# Substitutions in an antibody Fv against a Brenneria FMN-binding protein

The target was the FMN-binding protein of Brenneria rubrifaciens, possibly a single domain of it.

Target sequence: MKKLIPAMLTALTLSFSLSAHSSATAPYKDGTYTGKGQGKEGEIEVSVSIKDGQIVNAEVVKHEDTEALMMGVVDNVVPELIEKQDINDVDAVTGATMSSDGVINAIKQALEQAKN

Starting Fv, with its heavy (H:) and light (L:) chains each numbered sequentially: VH: DVQLQESGPSLVKPSQTLSLTCSVTGDPLILISLSWIRKFPGNRLEYMGYVNYNGSASYNPSLKSRISITRDTSKNQYYLDLNSVTTEDTATYYCANSLGQYWGQGTLVTVSA VL: DIVLTQSPATLSVTPGNSVSLSCRASQSIDQNFHWYQQKSHESPRLLIKFDLIQLSGIPSRFSGSGSGTDFTLSINSVETEDFGMYFCQQINTSPFTFGGGTKLEIK

The predicted pose of the binder on its target:
């Protein structure tokens, strides 16, 4: 949602406990979901966090690829995912490497579990 | 947009610990991997280390006995501690995301008696 | 540590001419490196990231080439805004070291 909720009284608008924000149209259920994909050197496992119907983080929790390569992939993919909120909109150039494909596919698997 | 900003002392005495904070703001919040880099007089850049997406850190071996990089995800803050400083540690200190797309403005730290 | 050697240390050029900046790694880093520009009193600006990917918003006159140990940043038809320091950084193996820089200055 656009502006932060005013702390004083508008806490009541959020206390509708409705999952706040457009739960009927939100693409994802709040929670933490894991997914797996195949990287360059082995399996990659990702944890995706959804809050208020939006993707707020994704972390690689397990991988066999080199740390430097994985760091470059994660730092490119995750910020773009959080900005765009749709894994399919993540820059195709950044997804061209084998490690990028593994991370992206793991995120896709996690998001399938989060769908409403 | 993401913004990074370094804060901390501009003057530190030899043998003390230099402690800096990098505050990350913007929407969306990015708490993935964060690096500390310093620029010495004479335009030489030194990569100091990072803390990655799972909280583990890696340090330049030249600094490994003196350096600690940590984070507080609840505050979107990242920290650099450099122990036992000397005048050779005088530099402009930057935080940056590990892809180098976002950099803080840099903060000059002078180590002097 | 992987050492990056940039050459030349200083490159003087008349605006409108093209230049190439060199970065050589002490061991193979594939294409796991970045190019940065840093002007006086500014933070580094990423120009080219790993796999020779040019960042959005960077003028098309900047391009990267190379793989393994020898890398080149090319600037076609240098403009006055391009003067400043240029650094390469390898991201293949921690510590992610920088080159010594090339100063691009007006001739």
């Amino acid at each position: 949602m656009k502006k932060l909720i005013p702390a004083m009284l508008t806490a009541l608008t959020l206390s509708f406990s409705l999952s706040a924000h457009s739960s009927a149209t939100a693409p994802y259920k709040d929670g933490t979901y894991t997914g797996k994909g195949q990287g360059k050197e082995g399996e990659i496992e990702v944890s995706v966090s959804i809050k208020d119907g939006q993707i707020v983080n994704a972390e690689v929790v397990k991988h066999e690829d080199t740390e430097a390569l994985m760091m470059g992939v994660v730092d490119n993919v995750v910020p773009e995912l959080i900005e765009k909120q749709d894994i399919n909109d993540v820059d195709a150039v950044t997804g061209a490497t084998m490690s990028s494909d593994g991370v992206i596919n793991a995120i896709k698997q996690a998001l399938e579990q989060a769908k409403n | 947009d993401v913004q990074l900003q370094e804060s901390g002392p501009s003057l530190v005495k030899p043998s003390q610990t230099l402690s800096l904070t990098c505050s990350v703001t913007g929407d969306p919040l990015i708490l993935i991997s964060l690096s500390w880099i310093r620029k010495f007089p004479g335009n030489r850049l030194e990569y100091m280390g990072y803390v990655n997406y799972n909280g583990s850190a890696s340090y330049n071996p030249s600094l490994k006995s003196r350096i600690s990089i940590t984070r507080d995800t609840s505050k979107n803050q990242y920290y650099l501690d450099l122990n036992s400083v000397t005048t050779e540690d005088t530099a402009t200190y930057y935080c940056a995301n590990s892809l180098g797309q976002y950099w803080g403005q840099g903060t000059l730290v002078t180590v002097s008696a | 540590d992987i050492v990056l050697t940039q050459s030349p240390a200083t490159l003087s050029v008349t605006p409108g001419n093209s230049v190439s900046l060199s970065c050589r790694a002490s061991q193979s880093i594939d294409q796991n490196f970045h190019w940065y520009q840093q002007k006086s009193h500014e933070s580094p600006r990423l120009l080219i990231k790993f796999d020779l990917i040019q960042l959005s918003g960077i003028p098309s006159r900047f391009s990267g080439s190379g793989s393994g140990t020898d890398f080149t940043l090319s600037i076609n038809s240098v403009e006055t805004e391009d003067f400043g320091m240029y650094f390469c950084q390898q991201i293949n193996t921690s510590p992610f070291t920088f080159g010594g820089g090339t100063k691009l200055e007006i001739k």

Every structure and every verdict on binding here came from prediction, not from measurement.

## L:Asn92 to Glu

The starting Fv had no reliable pose, so no contacts could be assigned to L:Asn92 in CDR-L3. Replacing it with Glu was predicted to stabilize the complex, and this mutant became the template for further substitutions. The glutamate only grazed the target's Thr66 (target residues carry no prefix), too little to explain the gain.

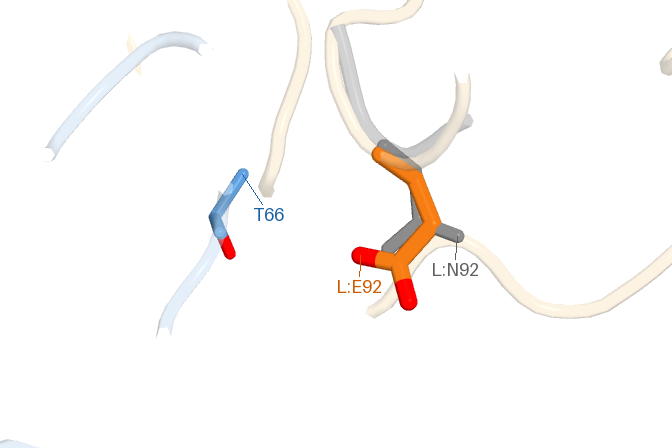
L:Asn92 to Glu near Thr66, with the old side chain in gray (overlaid on the new pose), the new one in orange and the target in blue. Each close-up shows one of several predicted models, with close polar atoms joined by dashes; the text counts only contacts that most of the models share.

## H:Ile30 to Val and H:Leu31 to Pro

In CDR-H1, H:Ile30 rested on Pro79 and H:Leu31 brushed Asp75. Together the substitutions were predicted to stabilize the complex, and both entered the template. The pose shifted: H:Val30 reached Ile82 as well as Pro79, H:Pro31 still brushed Asp75, and H:Ile32 now packed against that aspartate. A stiffer loop with smaller side chains may have fitted the helical surface better.

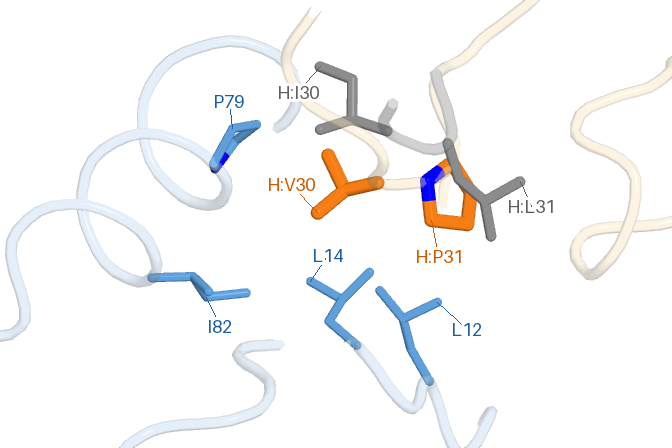
H:Ile30 to Val and H:Leu31 to Pro, overlaid on the new pose, with Leu12, Leu14, Pro79 and Ile82.

## H:Pro31 to Tyr and H:Leu99 to Pro

H:Pro31 lightly touched Asp75, while H:Leu99 in CDR-H3 lay over Gly72. This mutant was predicted to destabilize the complex severely. The tyrosine found Asn57 and H:Asn52 bonded to Glu67, but H:Pro99 only skimmed Gly72 and Asp75. Hydrogen bonds from H:Ser98 to Asp75 and from L:Lys49 to the Thr94 backbone disappeared. Proline may have distorted CDR-H3, though the tyrosine could share the blame.

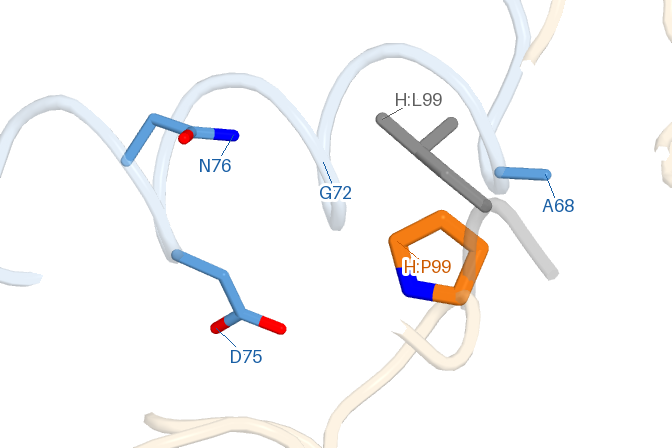
H:Leu99 to Pro with Ala68, Gly72, Asp75 and Asn76.

## H:Ile32 to Met and H:Leu99 to Ile

H:Ile32 packed against Asp75, and H:Leu99 against Gly72. The prediction was a destabilized complex. H:Ile99 kept the Gly72 contact and H:Pro28 gained Ile82, but H:Met32 scarcely reached Asp75. Looser packing by the flexible methionine was one plausible cause.

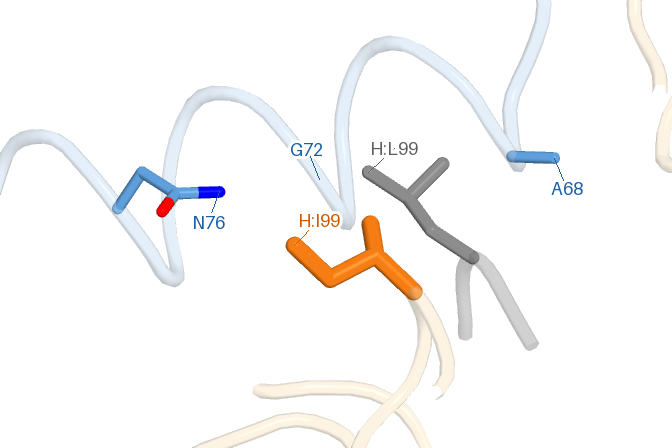
H:Leu99 to Ile with Ala68, Gly72 and Asn76.

## H:Tyr50 to His and H:Tyr53 to Ala

Both CDR-H2 tyrosines contacted Met71, and H:Tyr53 also covered Val60 and Val74. Replacing them was predicted to destabilize the complex greatly. H:His50 stayed on Met71, but H:Ala53 left the hydrophobic patch and merely brushed Asp75. H:Asn52 and H:Ile32 also lost their packing. New hydrogen bonds to Asp75 and Glu59 apparently could not make up for the lost nonpolar contact.

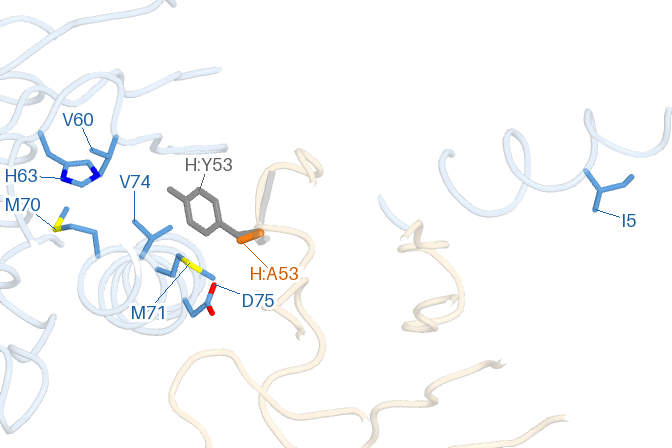
H:Tyr53 to Ala with target residues including Val60, His63, Met71, Val74 and Asp75.

## H:Asn52 to Ala and L:Ile91 to Val

H:Asn52 leaned on Met71, and L:Ile91 in CDR-L3 on Ala68. Shortening both was predicted to destabilize the complex. The valine still met Ala68, whereas the alanine hardly touched Met71. Thinner packing around the methionine may have outweighed the new hydrogen bonds from H:Ser33 to Asp75 and from H:Tyr50 to Glu67.

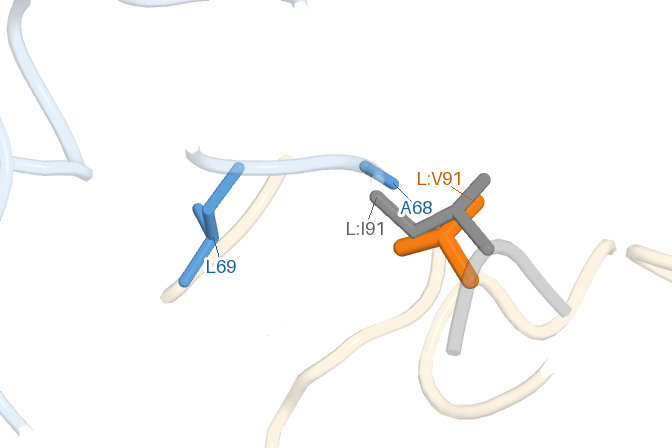
L:Ile91 to Val with Ala68 and Leu69.

## H:Ser33 to Trp

H:Ser33 in CDR-H1 sat against Met71 and made a backbone hydrogen bond with Asp75. Tryptophan alone was predicted to destabilize the complex profoundly. No reliable pose remained, probably because an indole could not fit where the serine had approached the helix so closely.

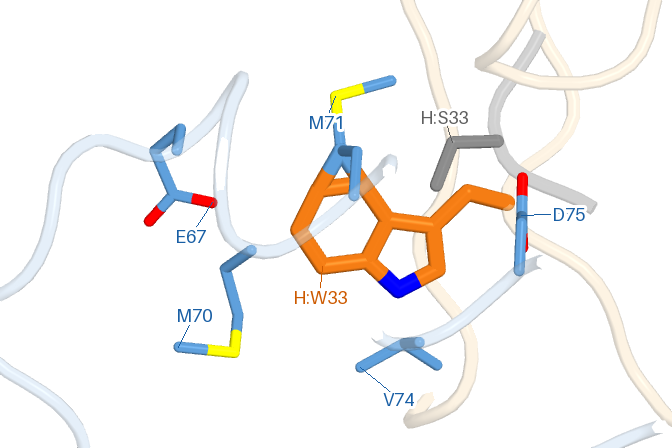
H:Ser33 to Trp with Glu67, Met70, Met71, Val74 and Asp75.

## H:Pro28 to His and H:Gln101 to Glu

H:Pro28 in CDR-H1 packed against Pro79, while H:Gln101 in CDR-H3 had no consistent partner. The pair was predicted to destabilize the complex. The histidine retained Pro79, the glutamate grazed Asn76, and H:Asn52 bonded to Glu67. These contacts gave no clear reason, although losing proline's rigidity or adding negative charge near an acidic helix could have contributed.

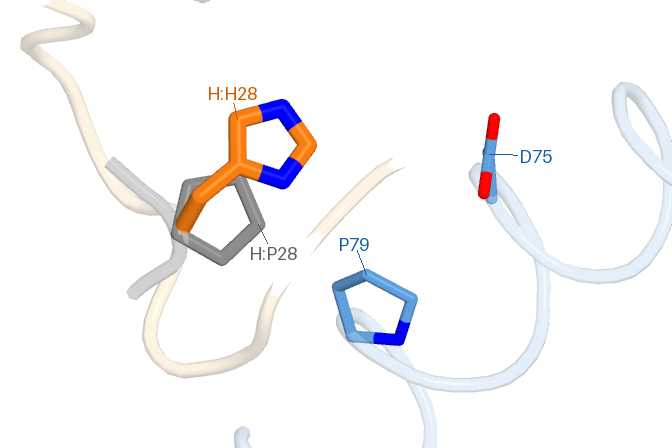
H:Pro28 to His with Asp75 and Pro79.

## H:Leu29 to Tyr

H:Leu29 in CDR-H1 made no persistent contact with the target. Tyrosine there was predicted to destabilize the complex. It made no such contact either, so the effect may have been indirect, through the shape of the loop.

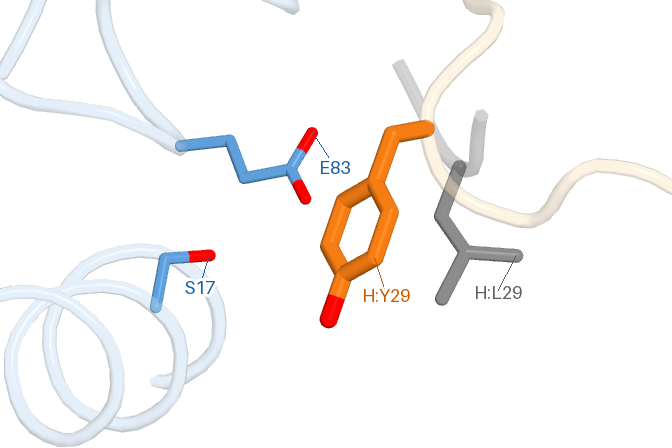
H:Leu29 to Tyr, overlaid on the new pose, with Ser17 and Glu83.

## H:Ile32 to Ser and H:Ser33 to Asn

These neighbors held Asp75, through packing and a backbone hydrogen bond respectively, and H:Ser33 also touched Met71. Strong destabilization of the complex was predicted, and the mutant had no dependable pose. Either removing nonpolar bulk at H:32 or crowding H:33 could have unseated the loop.

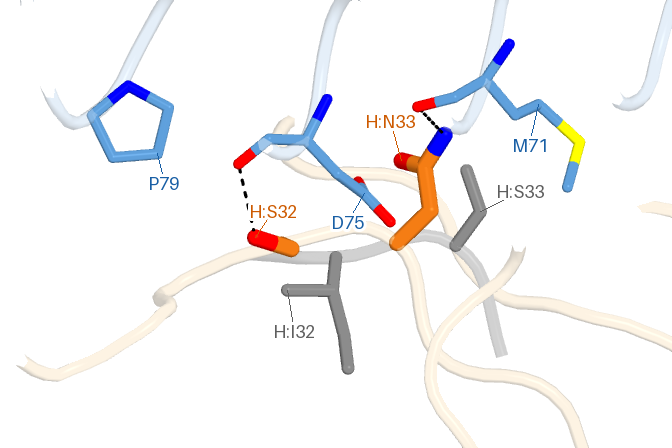
H:Ile32 to Ser and H:Ser33 to Asn with Met71, Asp75 and Pro79.

## L:Ile91 to Asn and L:Phe96 to Ile

Both CDR-L3 residues packed on Ala68, and L:Phe96 extended to Met71. Their joint replacement was predicted to destabilize the complex drastically. The pose could no longer be defined. A polar amide and the loss of an aromatic ring probably left this hydrophobic stretch poorly covered, but their effects could not be separated.

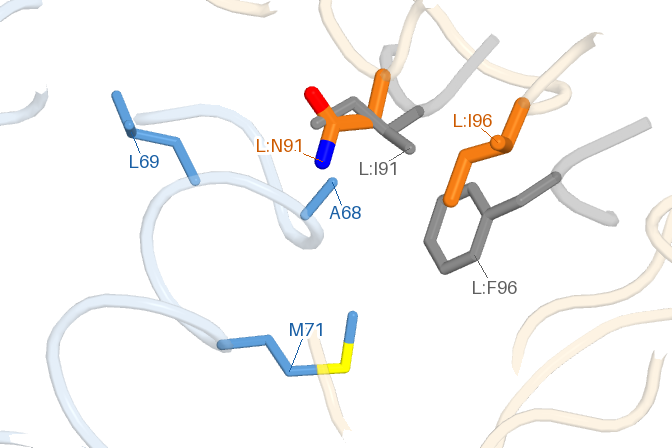
L:Ile91 to Asn and L:Phe96 to Ile with Ala68, Leu69 and Met71.

## H:Ser33 to His

The template's serine still lay against Met71, with its backbone bond to Asp75. Histidine was predicted to destabilize the complex sharply. Locally it looked attractive, keeping both contacts while adding packing on Val74 and Asp75 and another hydrogen bond to Asp75. However, H:Asn52 lost Met71, and H:Tyr53 lost both Val60 and Met71. The larger side chain seemed to gain its contacts by displacing CDR-H2.

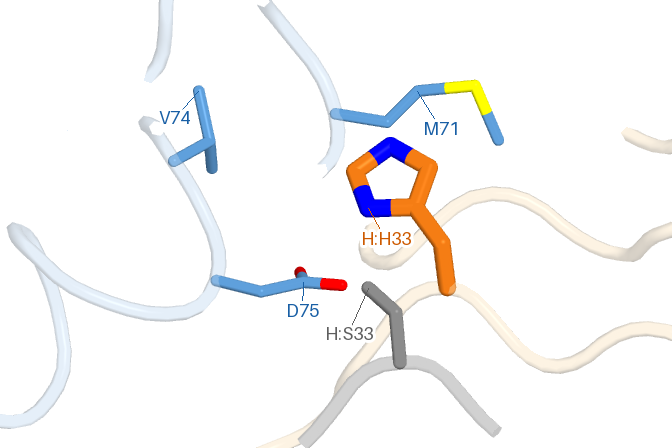
H:Ser33 to His with Met71, Val74 and Asp75.

## H:Ile32 to Thr and L:Asp51 to Leu

H:Ile32 packed on Asp75, and L:Asp51 in CDR-L2 just touched Gly95. In the prediction, this combination destabilized the complex. The leucine found no regular partner, and L:Phe96 lost Met71. H:Thr32 and H:Ser33 hydrogen-bonded to Asp75, H:Asn52 bonded to Glu67, and L:Asp30 formed a salt bridge with Lys40. Such polar contacts compete with water and may have been a poor exchange for packing.

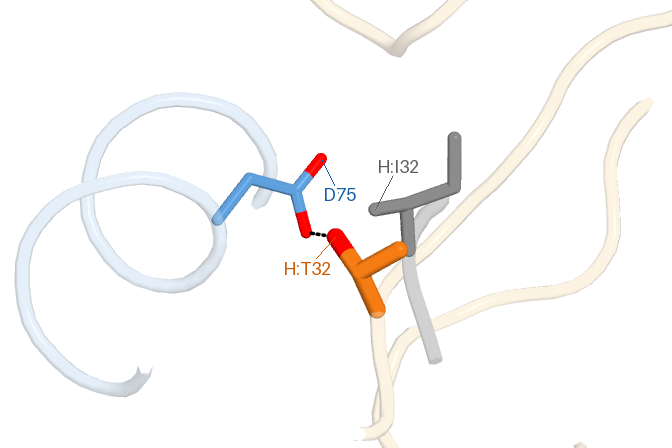
H:Ile32 to Thr with Asp75.

## H:Tyr53 to Asn and H:Ser98 to Arg

H:Tyr53 covered Val60, Met71 and Val74, while H:Ser98 in CDR-H3 touched Met71 and hydrogen-bonded to Asp75. The substitutions were predicted to destabilize the complex by a wide margin. The arginine made a salt bridge with Asp75 and the asparagine bonded to the Ala58 backbone, but the pose moved, and H:Ile32 and H:Ser33 lost their hold on the helix. Uncovering the hydrophobic patch, accommodating the long arginine, or both probably cost more than the charge pair returned.

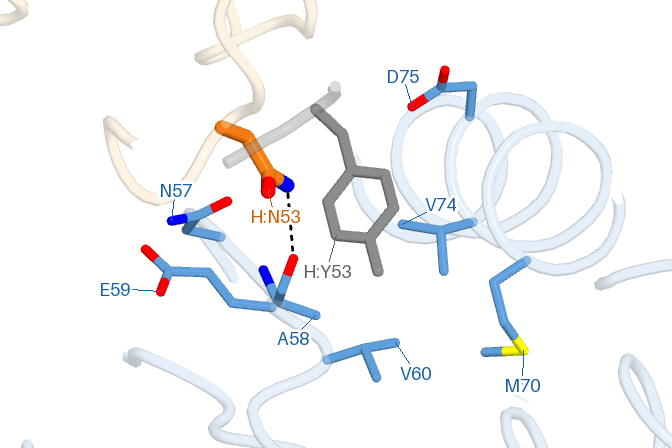
H:Tyr53 to Asn with target residues including Ala58, Val60, Val74 and Asp75.

## H:Leu99 to Ile and L:Phe96 to Tyr

H:Leu99 covered Gly72, and L:Phe96 spanned Ala68 and Met71. The predicted stability of the complex was essentially unchanged, and the template was kept. The tyrosine preserved both ring contacts, while the isoleucine skimmed Ala68, Gly72 and Asn76. H:Pro28 gained Ile82, and L:Lys49 lost its bond to Thr94. This tolerance of H:Ile99 suggested that H:Met32 had been the costlier partner in the earlier pairing.

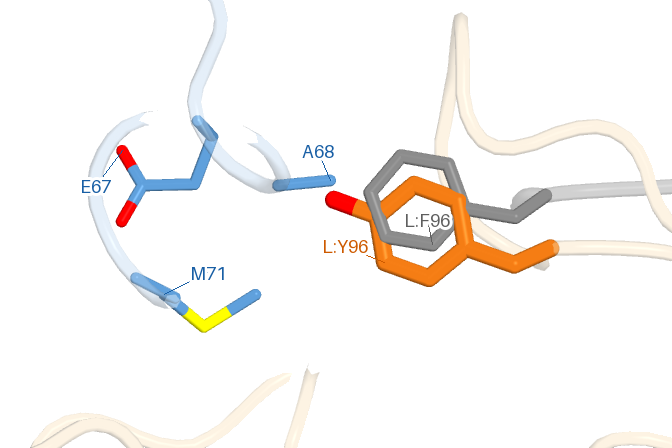
L:Phe96 to Tyr with Glu67, Ala68 and Met71.

## H:Ser56 to Glu and L:Ile53 to Val

H:Ser56 in CDR-H2 had no lasting target contact, and L:Ile53 in CDR-L2 rested on Thr94. This pair was predicted to stabilize the complex and was carried into the template. The glutamate remained without a partner and the valine kept Thr94, while L:Phe50 gained Val93 and H:Asn52 bonded to Glu67. The smaller valine may have let CDR-L2 settle against the target loop, but neither substitution was tested alone.

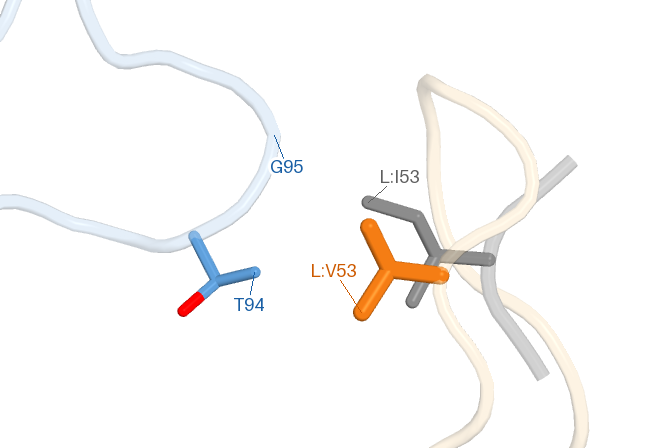
L:Ile53 to Val with Thr94 and Gly95.

## H:Ile32 to Leu and L:Asn32 to Ile

H:Ile32 lay against Asp75, and L:Asn32 in CDR-L1 brushed Thr66 and Leu69. These substitutions were predicted to destabilize the complex. L:Ile32 packed on Leu69, but H:Leu32 moved to Val78, and H:Leu29 replaced H:Pro28 on Pro79. The rearrangement suggested that shape mattered in CDR-H1 as well as hydrophobicity, although the light-chain substitution could also have been responsible.

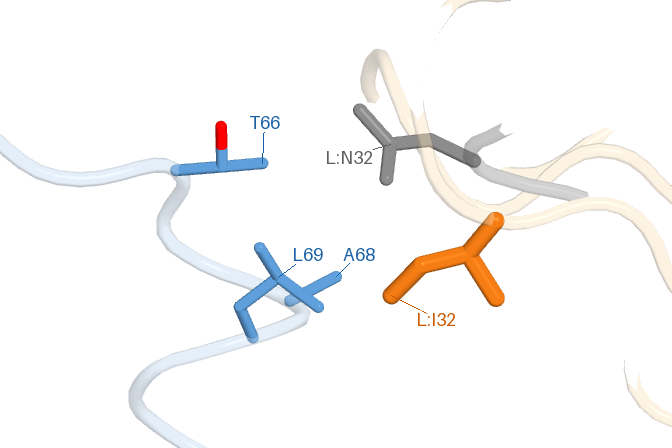
L:Asn32 to Ile with Thr66, Ala68 and Leu69.

## L:Phe96 to Tyr

In the updated template, L:Phe96 still contacted Ala68 and Met71. Tyrosine alone was predicted to leave the complex about as stable as before, and it was not adopted. Both contacts survived, suggesting that the ring did the work and the hydroxyl added little. In CDR-H1, H:Pro28 lost Pro79, while H:Leu29 gained Ile82 and H:Val30 gained Val78.

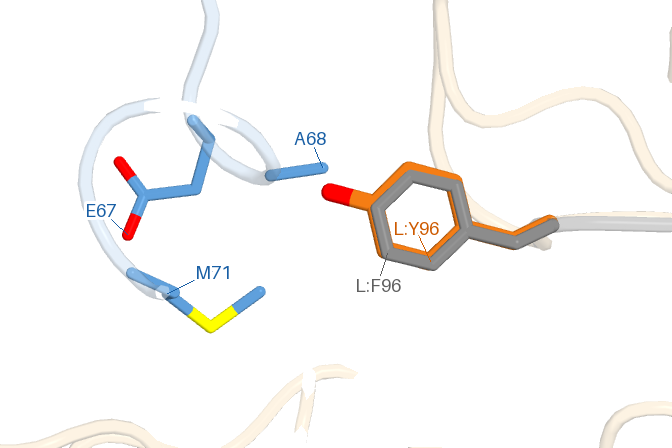
L:Phe96 to Tyr alone, with Glu67, Ala68 and Met71.

## The final design and what the target favored

The best design carried H:Ile30 to Val, H:Leu31 to Pro, H:Ser56 to Glu, L:Ile53 to Val and L:Asn92 to Glu. It was predicted to form a far more stable complex than the starting Fv, with a well-defined interface.

Final sequence: VH: DVQLQESGPSLVKPSQTLSLTCSVTGDPLVPISLSWIRKFPGNRLEYMGYVNYNGEASYNPSLKSRISITRDTSKNQYYLDLNSVTTEDTATYYCANSLGQYWGQGTLVTVSA VL: DIVLTQSPATLSVTPGNSVSLSCRASQSIDQNFHWYQQKSHESPRLLIKFDLVQLSGIPSRFSGSGSGTDFTLSINSVETEDFGMYFCQQIETSPFTFGGGTKLEIK

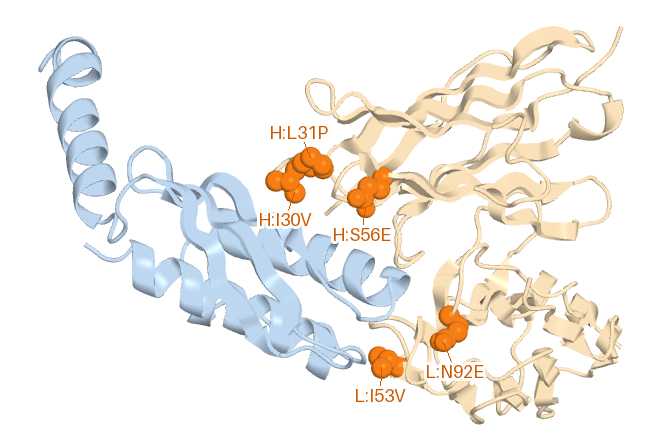
The whole final complex, with the target pale blue, the Fv pale orange and the substituted side chains as orange spheres.

The predictions favored close packing along the target's helical face, centered on Met71. H:Ser33, H:Tyr50, H:Asn52, H:Tyr53, H:Ser98 and L:Phe96 all converged on that methionine. A large aromatic at H:53 appeared to suit the Val60, Met71 and Val74 patch, and its tyrosine also hydrogen-bonded to His63. Ala68 was best covered by Ile at L:91 and either Phe or Tyr at L:96, while Leu or Ile at H:99 suited Gly72.

Around Asp75, the models preferred small hydrogen-bonding residues at H:33 and H:98. They also favored Ile at H:32, although its replacements were always tested in pairs. Compact nonpolar residues at H:28 and H:30 met Pro79 and Ile82. On the light-chain side, L:Phe50 and L:Val53 covered the loop from Val93 to Ala96, with L:Lys49 bonding to its backbone.

The clearest predicted liability was a larger side chain at H:33. The models also disfavored Tyr at H:29 and mutants that removed the ring at H:53, put proline at H:99, or traded hydrophobic packing for extra hydrogen bonds and salt bridges.